# A nanobody against a DUF1707 domain

The starting design is a nanobody (VHH) set against a DUF1707 domain-containing protein from Synechococcaceae cyanobacterium SM2_3_1.

Target: MDIASVRAIVDRALADGKLTAAEHDEIEAAILADGVVTVEEMELLESIAEQVRQGQIELIGPDGRPV

Starting design: QVQLQESGGGLVMTGGSLRLSCAVSGRTSDARNMAWFRQAPGKEREFVSGMFWDSGVTYSADSVKDRFTISRDKTKNTVYLQMNSLKPEDTAVYYCAAAQHILYILTGGLENGIYWGQGTQVTVSS

Computed backbone of the complex, before any changes:
């Protein structure tokens, strides 16, 4: 999975306001695929983190509840 | 649950180096990401450096990425933060943190999903 796939997950999460546990796993797999966290990947992750802090995205745990 | 114990803090002069340690015990399945945070007086706690425990892949805040290195010793269940070229603005209480996912770490201000140590003081003097 590449950075474009991670961006697609982010777009979907912004549309419905939730990031699921499965989506967390997909993002992590994509980030780890090349053995480094690139500058682009880190910037994207920090952008997601900011949207969570601002309440635009809710992190959903594996039990289906907000984190 | 995960238990975290920091050590290695202290007083150091500008330009000096210090290595922090964090002993990890308990339910390590919840500690797939390990990280260091810090909180300076009057400021919010901020992310410093983190790593994926199994792979060893690291990620760091831009402000420290050239000076601080996170690492681990799997046989000792210990995470380290090597801090070089220390500056007075690095003065803070440093916290070890553990979480299952990187985004739990990077959101930083959420109490759920993160296990915290008690902190160790680092003071950098002129």

Numbering is sequential along each chain, without an antibody scheme. The nanobody's CDR3 lies across the target's helices, touching H24, E28 and a largely nonpolar stretch from M42 to R53. CDR2 covers target L32 and the G35–V37 loop.

All structures and binding effects here are a model's predictions, not measurements. Each round makes replacements in the reference, the best design so far, which changes only when a variant beats it.

## CDR3 and the helical face

Problem 1: Binder L106 rests on target M42 and L45 and hydrogen-bonds through its backbone to R53, while G113 grazes target V67. Would L106P/G113F bind better or worse than the reference?

Solution: Far worse, by prediction. The model cannot place the variant confidently, so its contacts are unknown. Proline may distort the loop, or phenylalanine may crowd a spot that suits glycine.

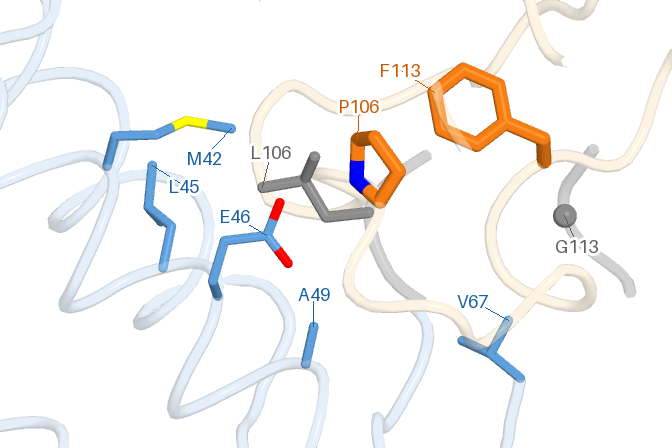
L106P/G113F laid onto the earlier pose near target M42, L45 and V67, with old side chains gray, new ones orange and target residues blue. These views use one predicted model apiece and draw its polar contacts as dashes; the text goes by what most predictions agree on, which may be fewer bonds.

Problem 2: Binder Y104 lies against target H24, L59 and V67, and N112 touches V67. How does binding shift, if at all, with Y104F/N112P?

Solution: Predicted binding shifts downward. Both new residues keep the old partners, though binder I102 stops packing on target E28. Losing the hydroxyl or stiffening the loop could be responsible.

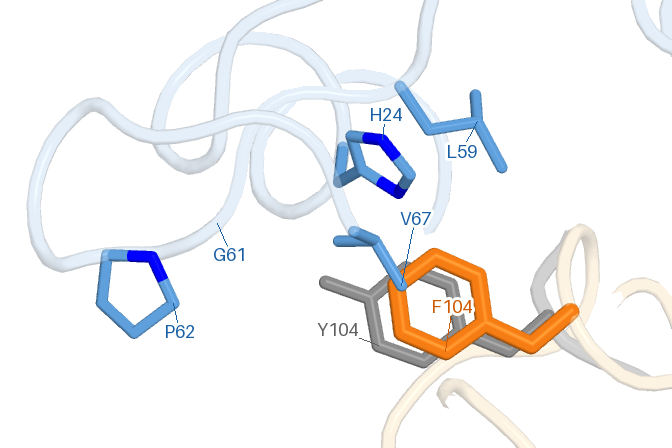
Y104F beside target H24, L59 and V67.

Problem 3: Binder F52 covers target E28 and L32. I102 contacts target E28 and L45, with a backbone hydrogen bond to E28, and N112 touches V67. Is binding gained or reduced with F52W/I102L/N112L?

Solution: Sharply reduced, the model predicts, and no reliable pose emerges. A larger ring or different branching may fit poorly around target E28, but the three replacements cannot be separated.

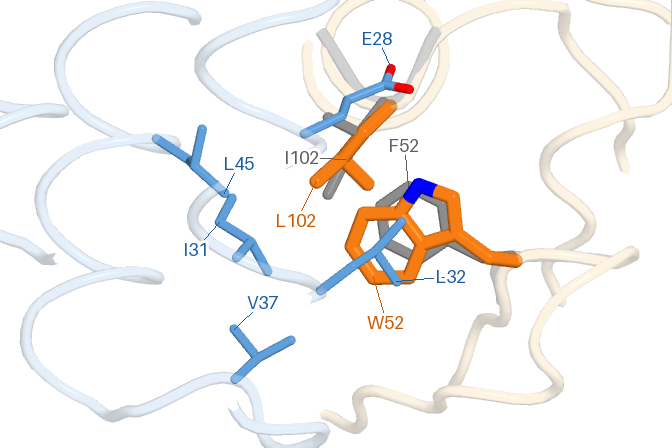
F52W and I102L near target E28, L32 and L45.

Problem 4: Binder Y59 sits on target V37 and M42, I102 on E28 and L45, and T107 on A49 and V52. How does Y59L/I102T/T107V look for binding?

Solution: Very poor; computed binding deteriorates greatly. Binder L59 reaches only target M42, and T102 hydrogen-bonds to E28 but leaves L45. V107 keeps its partners and adds a backbone bond to target R53. Lost nonpolar coverage probably outweighs the added bond.

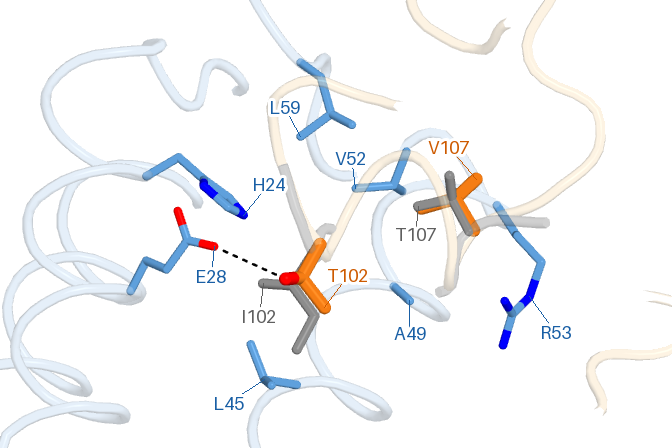
T107V and I102T among target E28, L45, A49, V52 and R53.

Problem 5: Binder L106 covers target M42 and L45, and G113 sits just within reach of V67. Would L106S/G113P bind better or worse than the reference?

Solution: Much worse in the prediction, with no dependable pose. Serine offers little to a nonpolar patch, and proline restricts the backbone. Round 1 alters the same pair, so either position could be the sensitive one.

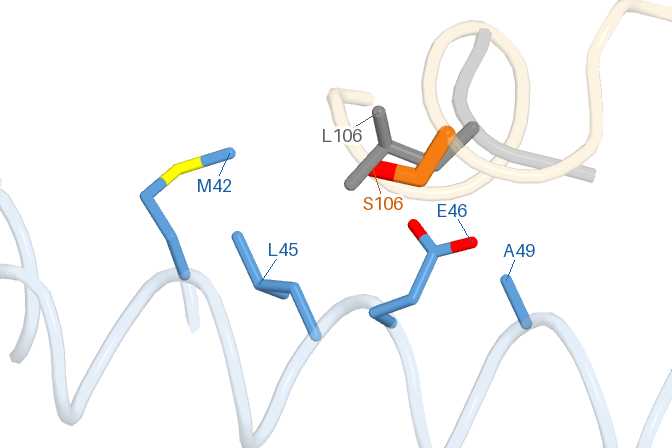
L106S near target M42, L45, E46 and A49.

Problem 6: Binder L103 nestles against target L45 and I48, and T107 against A49 and V52. Which way, if any, does binding shift with L103H/T107I?

Solution: Steeply downward, as modelled. H103 keeps the old partners, reaches target I27 and hydrogen-bonds to H24, while binder Y104 loses H24. I107 keeps its packing and adds a backbone bond to target R53. A polar ring may be awkward in the greasy site at 103, despite its extra contacts.

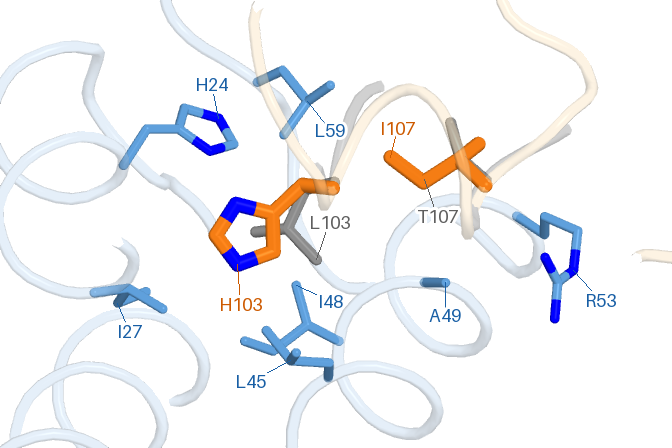
L103H/T107I among target H24, I27, L45, I48, A49 and R53.

Problem 7: Binder L103 touches target L45 and I48, whereas G109 has no consistent partner. Is binding gained or reduced with L103V/G109R?

Solution: Gained, by prediction, and this variant becomes the reference. V103 meets target H24 and I48. R109 lies against target R53 despite their like charges, and binder T107 gains a backbone bond to R53. The smaller valine may let the loop settle, though either replacement could supply the benefit.

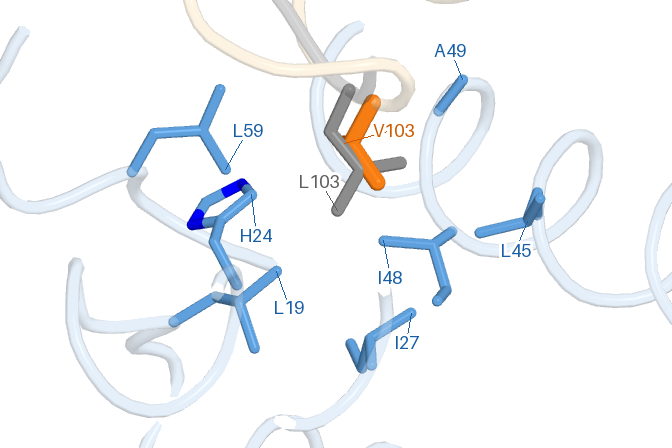
L103V near target H24, L45 and I48.

## CDR2 and the target's G35–V37 loop

Problem 8: Binder V57 touches target L32, G35 and V36, and I102 spans E28 and L45. How does V57E/I102A look for binding?

Solution: Poor; expected binding declines. E57 loses target V36, binder Y59 loses V37, and A102 retains only its backbone bond to E28. Both replacements remove nonpolar contact, the likely cost, and glutamate brings negative charge to an already acidic target.

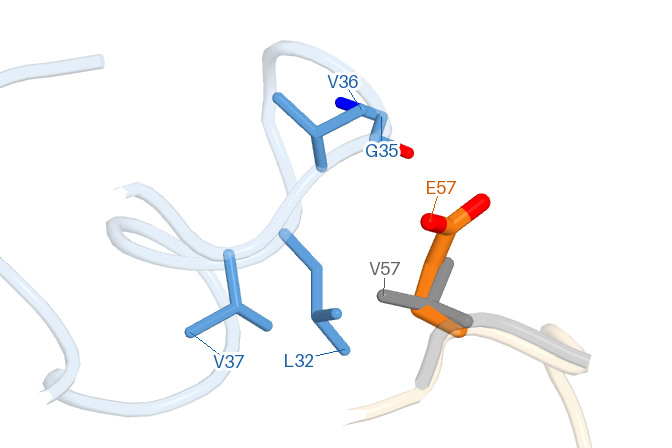
V57E beside target L32, G35, V36 and V37.

Problem 9: Binder V57 lies on target L32, G35 and V36, and Y104 on H24, L59 and V67. Would V57W/Y104L bind better or worse than the reference?

Solution: Worse, the model suggests. W57 moves onto target V36, V37 and M42, while binder F47 loses M42 and Y59 loses V37. L104 keeps only target L59. Tryptophan seems to displace its neighbors, and leucine covers less than the ring does.

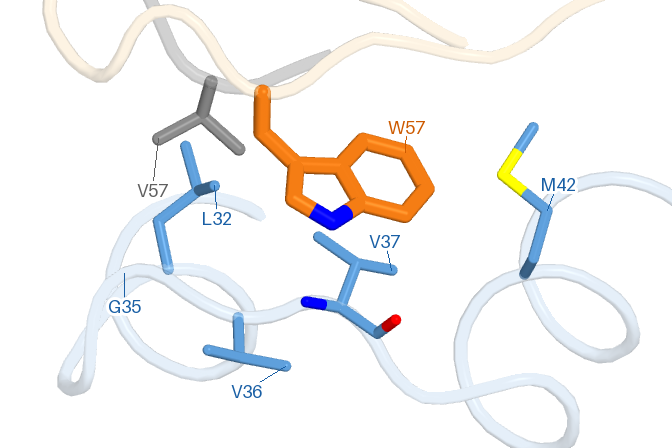
W57 from V57W among target L32, V36, V37 and M42.

Problem 10: Binder Y59 covers target V37 and M42, and G113 skims V67. Does binding shift with Y59Q/G113L?

Solution: It is predicted to shift downward. Q59 keeps both partners and L113 packs against target V67, while binder Y104 loses V67 and H101 loses E28. Glutamine may cover nonpolar surface less well than tyrosine, but the contacts give no clear explanation.

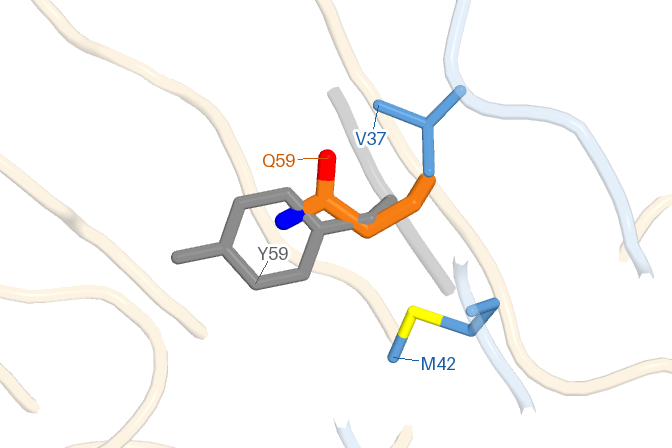
Y59Q beside target V37 and M42.

Problem 11: Binder V57 contacts target L32, G35 and V36. I102 contacts target L45 and E28, including the backbone bond to E28. Is binding gained or reduced with V57I/I102Y?

Solution: Greatly reduced, as computed. I57 keeps all of valine's partners. Y102 reaches target I27 but forfeits the backbone bond, and binder H101 also leaves E28. The bulky ring may push this part of CDR3 out of position.

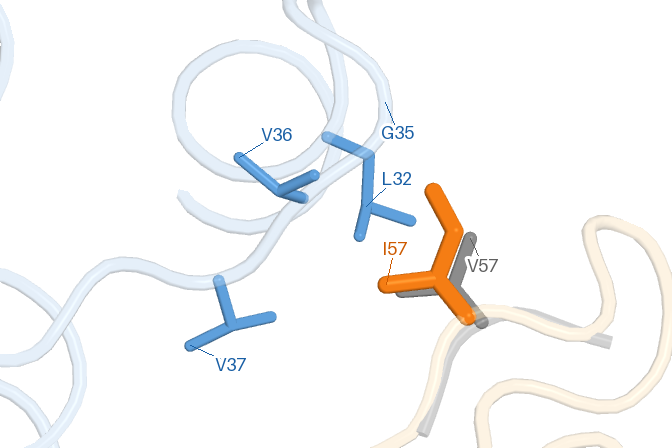
V57I beside target L32, G35 and V36.

Problem 12: Binder V57 rests on target L32, G35 and V36. T107 rests on A49 and V52, its backbone bonded to target R53. How does V57I/T107I look for binding?

Solution: Promising; predicted binding improves, and both replacements join the reference. Each isoleucine keeps the old contacts and plausibly fills its nonpolar site more fully. Binder H101 loses target E28 and Y104 loses V67, so those contacts appear dispensable here. The result also points toward I102Y and L103H as the liabilities in rounds 11 and 6.

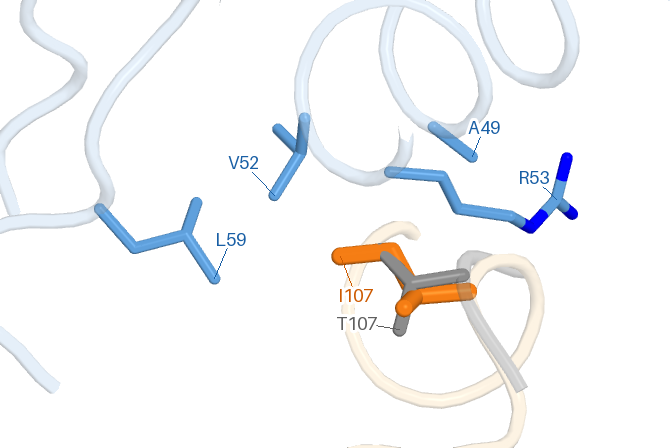
T107I near target A49, V52 and R53.

Problem 13: Binder I57 lies on target L32, G35 and V36, and Y59 now touches just M42. Would I57T/Y59P bind better or worse than the reference?

Solution: Far worse, according to the model. T57 contacts target L32, V36 and V37 and hydrogen-bonds to the G35 backbone, while P59 still meets M42. Proline may disturb the binder's strand, and threonine offers less nonpolar surface.

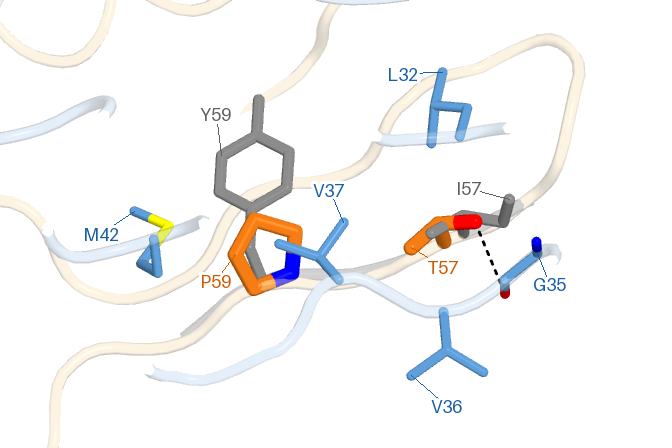
I57T/Y59P near target L32, G35, V36, V37 and M42.

## Around the target's H24, D25 and E28

Problem 14: Binder R32, in CDR1, forms a salt bridge with target D25, and I102 sits on E28 and L45. How does binding shift, if at all, with R32L/I102E?

Solution: Strongly downward, by prediction. Binder L32 finds no lasting partner, and E102 keeps only the backbone bond to target E28. Removing a positive charge and adding a negative one probably suits this acidic patch badly, and target L45 loses a nonpolar partner too.

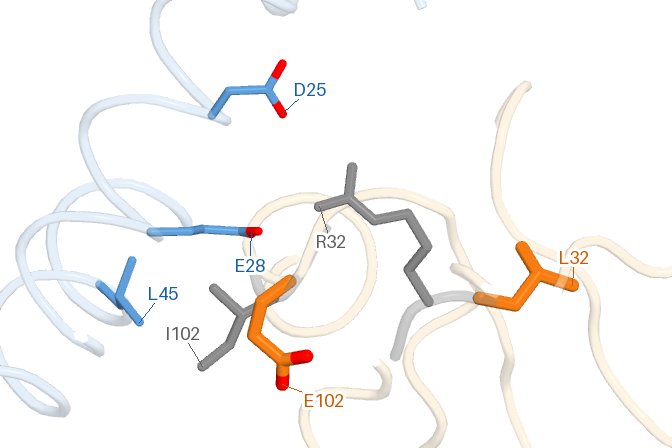
I102E and R32L near target D25, E28 and L45.

Problem 15: Binder N33 and Q100 only brush target E28, while R109 lies against target R53 and hydrogen-bonds to its backbone. Is binding gained or reduced with N33Q/Q100R/R109S?

Solution: A gain is predicted, and all three carry forward. Q33 hydrogen-bonds to target E28, R100 touches P62, and S109 has no regular contact. Binder H101 gains target A21 and hydrogen bonds to H24 and D25. Glutamine's longer reach and the removal of a like-charge pairing may both help, though no replacement is tested alone.

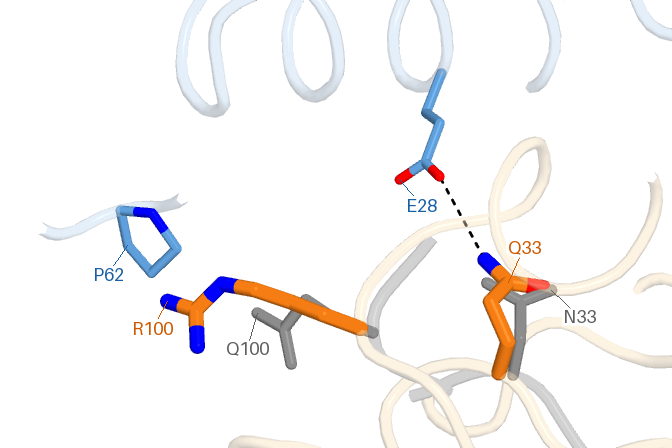
Q100R and N33Q with target E28 and P62.

Problem 16: Binder I57 covers target L32, G35 and V36. H101 touches target A21, H24 and E28 and hydrogen-bonds to H24 and D25. How does I57Y/H101V look for binding?

Solution: Very poor; modelled binding drops a long way. Y57 touches only target V37, and V101 keeps H24 and E28 without the hydrogen bonds. Binder R100 gains a salt bridge to target D25, apparently too little to offset a misplaced ring and lost polar pairing.

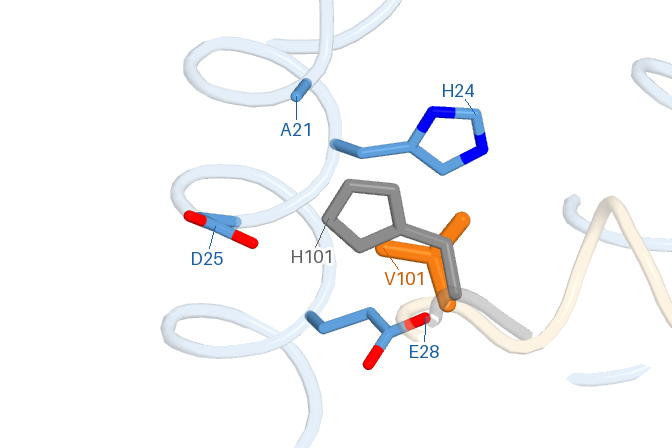
H101V among target A21, H24, D25 and E28.

Problem 17: Binder F52 covers target E28 and L32. V103 touches target H24, I48 and A49, with a backbone bond to H24. Would F52D/V103I bind better or worse than the reference?

Solution: Much worse, the prediction says. D52 retains only target L32. I103 trades target A49 for L45 and loses the backbone bond, while binder H101 loses its own bond to H24. Aspartate may be repelled by target E28, and isoleucine may crowd its site.

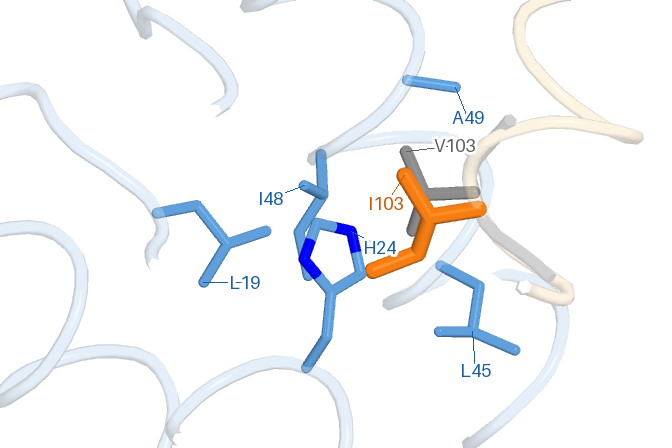
V103I near target H24, L45, I48 and A49.

## The whole interface

The best design is the round 15 variant, carrying N33Q/V57I/Q100R/L103V/T107I/G109S relative to the start. Its predicted binding is far better than the starting design's, and its interface is modelled with confidence.

Final design: QVQLQESGGGLVMTGGSLRLSCAVSGRTSDARQMAWFRQAPGKEREFVSGMFWDSGITYSADSVKDRFTISRDKTKNTVYLQMNSLKPEDTAVYYCAAARHIVYILIGSLENGIYWGQGTQVTVSS

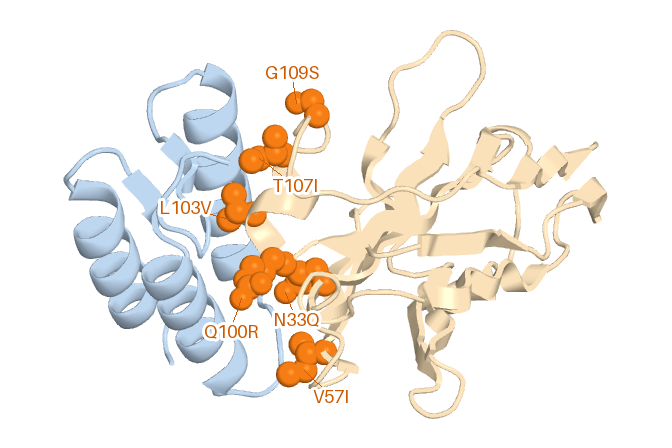
The final complex, with the target pale blue, the binder pale orange and side chains that differ from the start as orange spheres.

The predictions favor close-fitting aliphatic side chains on the target's helices: isoleucine at binder 102 against L45, valine at 103 against I48, leucine at 106 over M42 and L45, and isoleucine at 107 over A49 and V52. Backbone hydrogen bonds to target H24, E28 and R53 accompany this packing.

In CDR2 they favor isoleucine at 57, flanked by aromatic F52 and Y59, covering target L32, the adjoining loop and M42. Binder Y104 similarly spans target H24, L59 and V67. Near target D25 and E28, they favor hydrogen-bonding or positive side chains, such as binder R32, Q33 and H101.

Since replacements always come in groups, the cautions are inferences. The predictions disfavor acidic side chains at binder 52, 57 and 102, large rings at 57, 102 and 103, prolines at the positions tried, and swaps that give up nonpolar coverage for an extra hydrogen bond.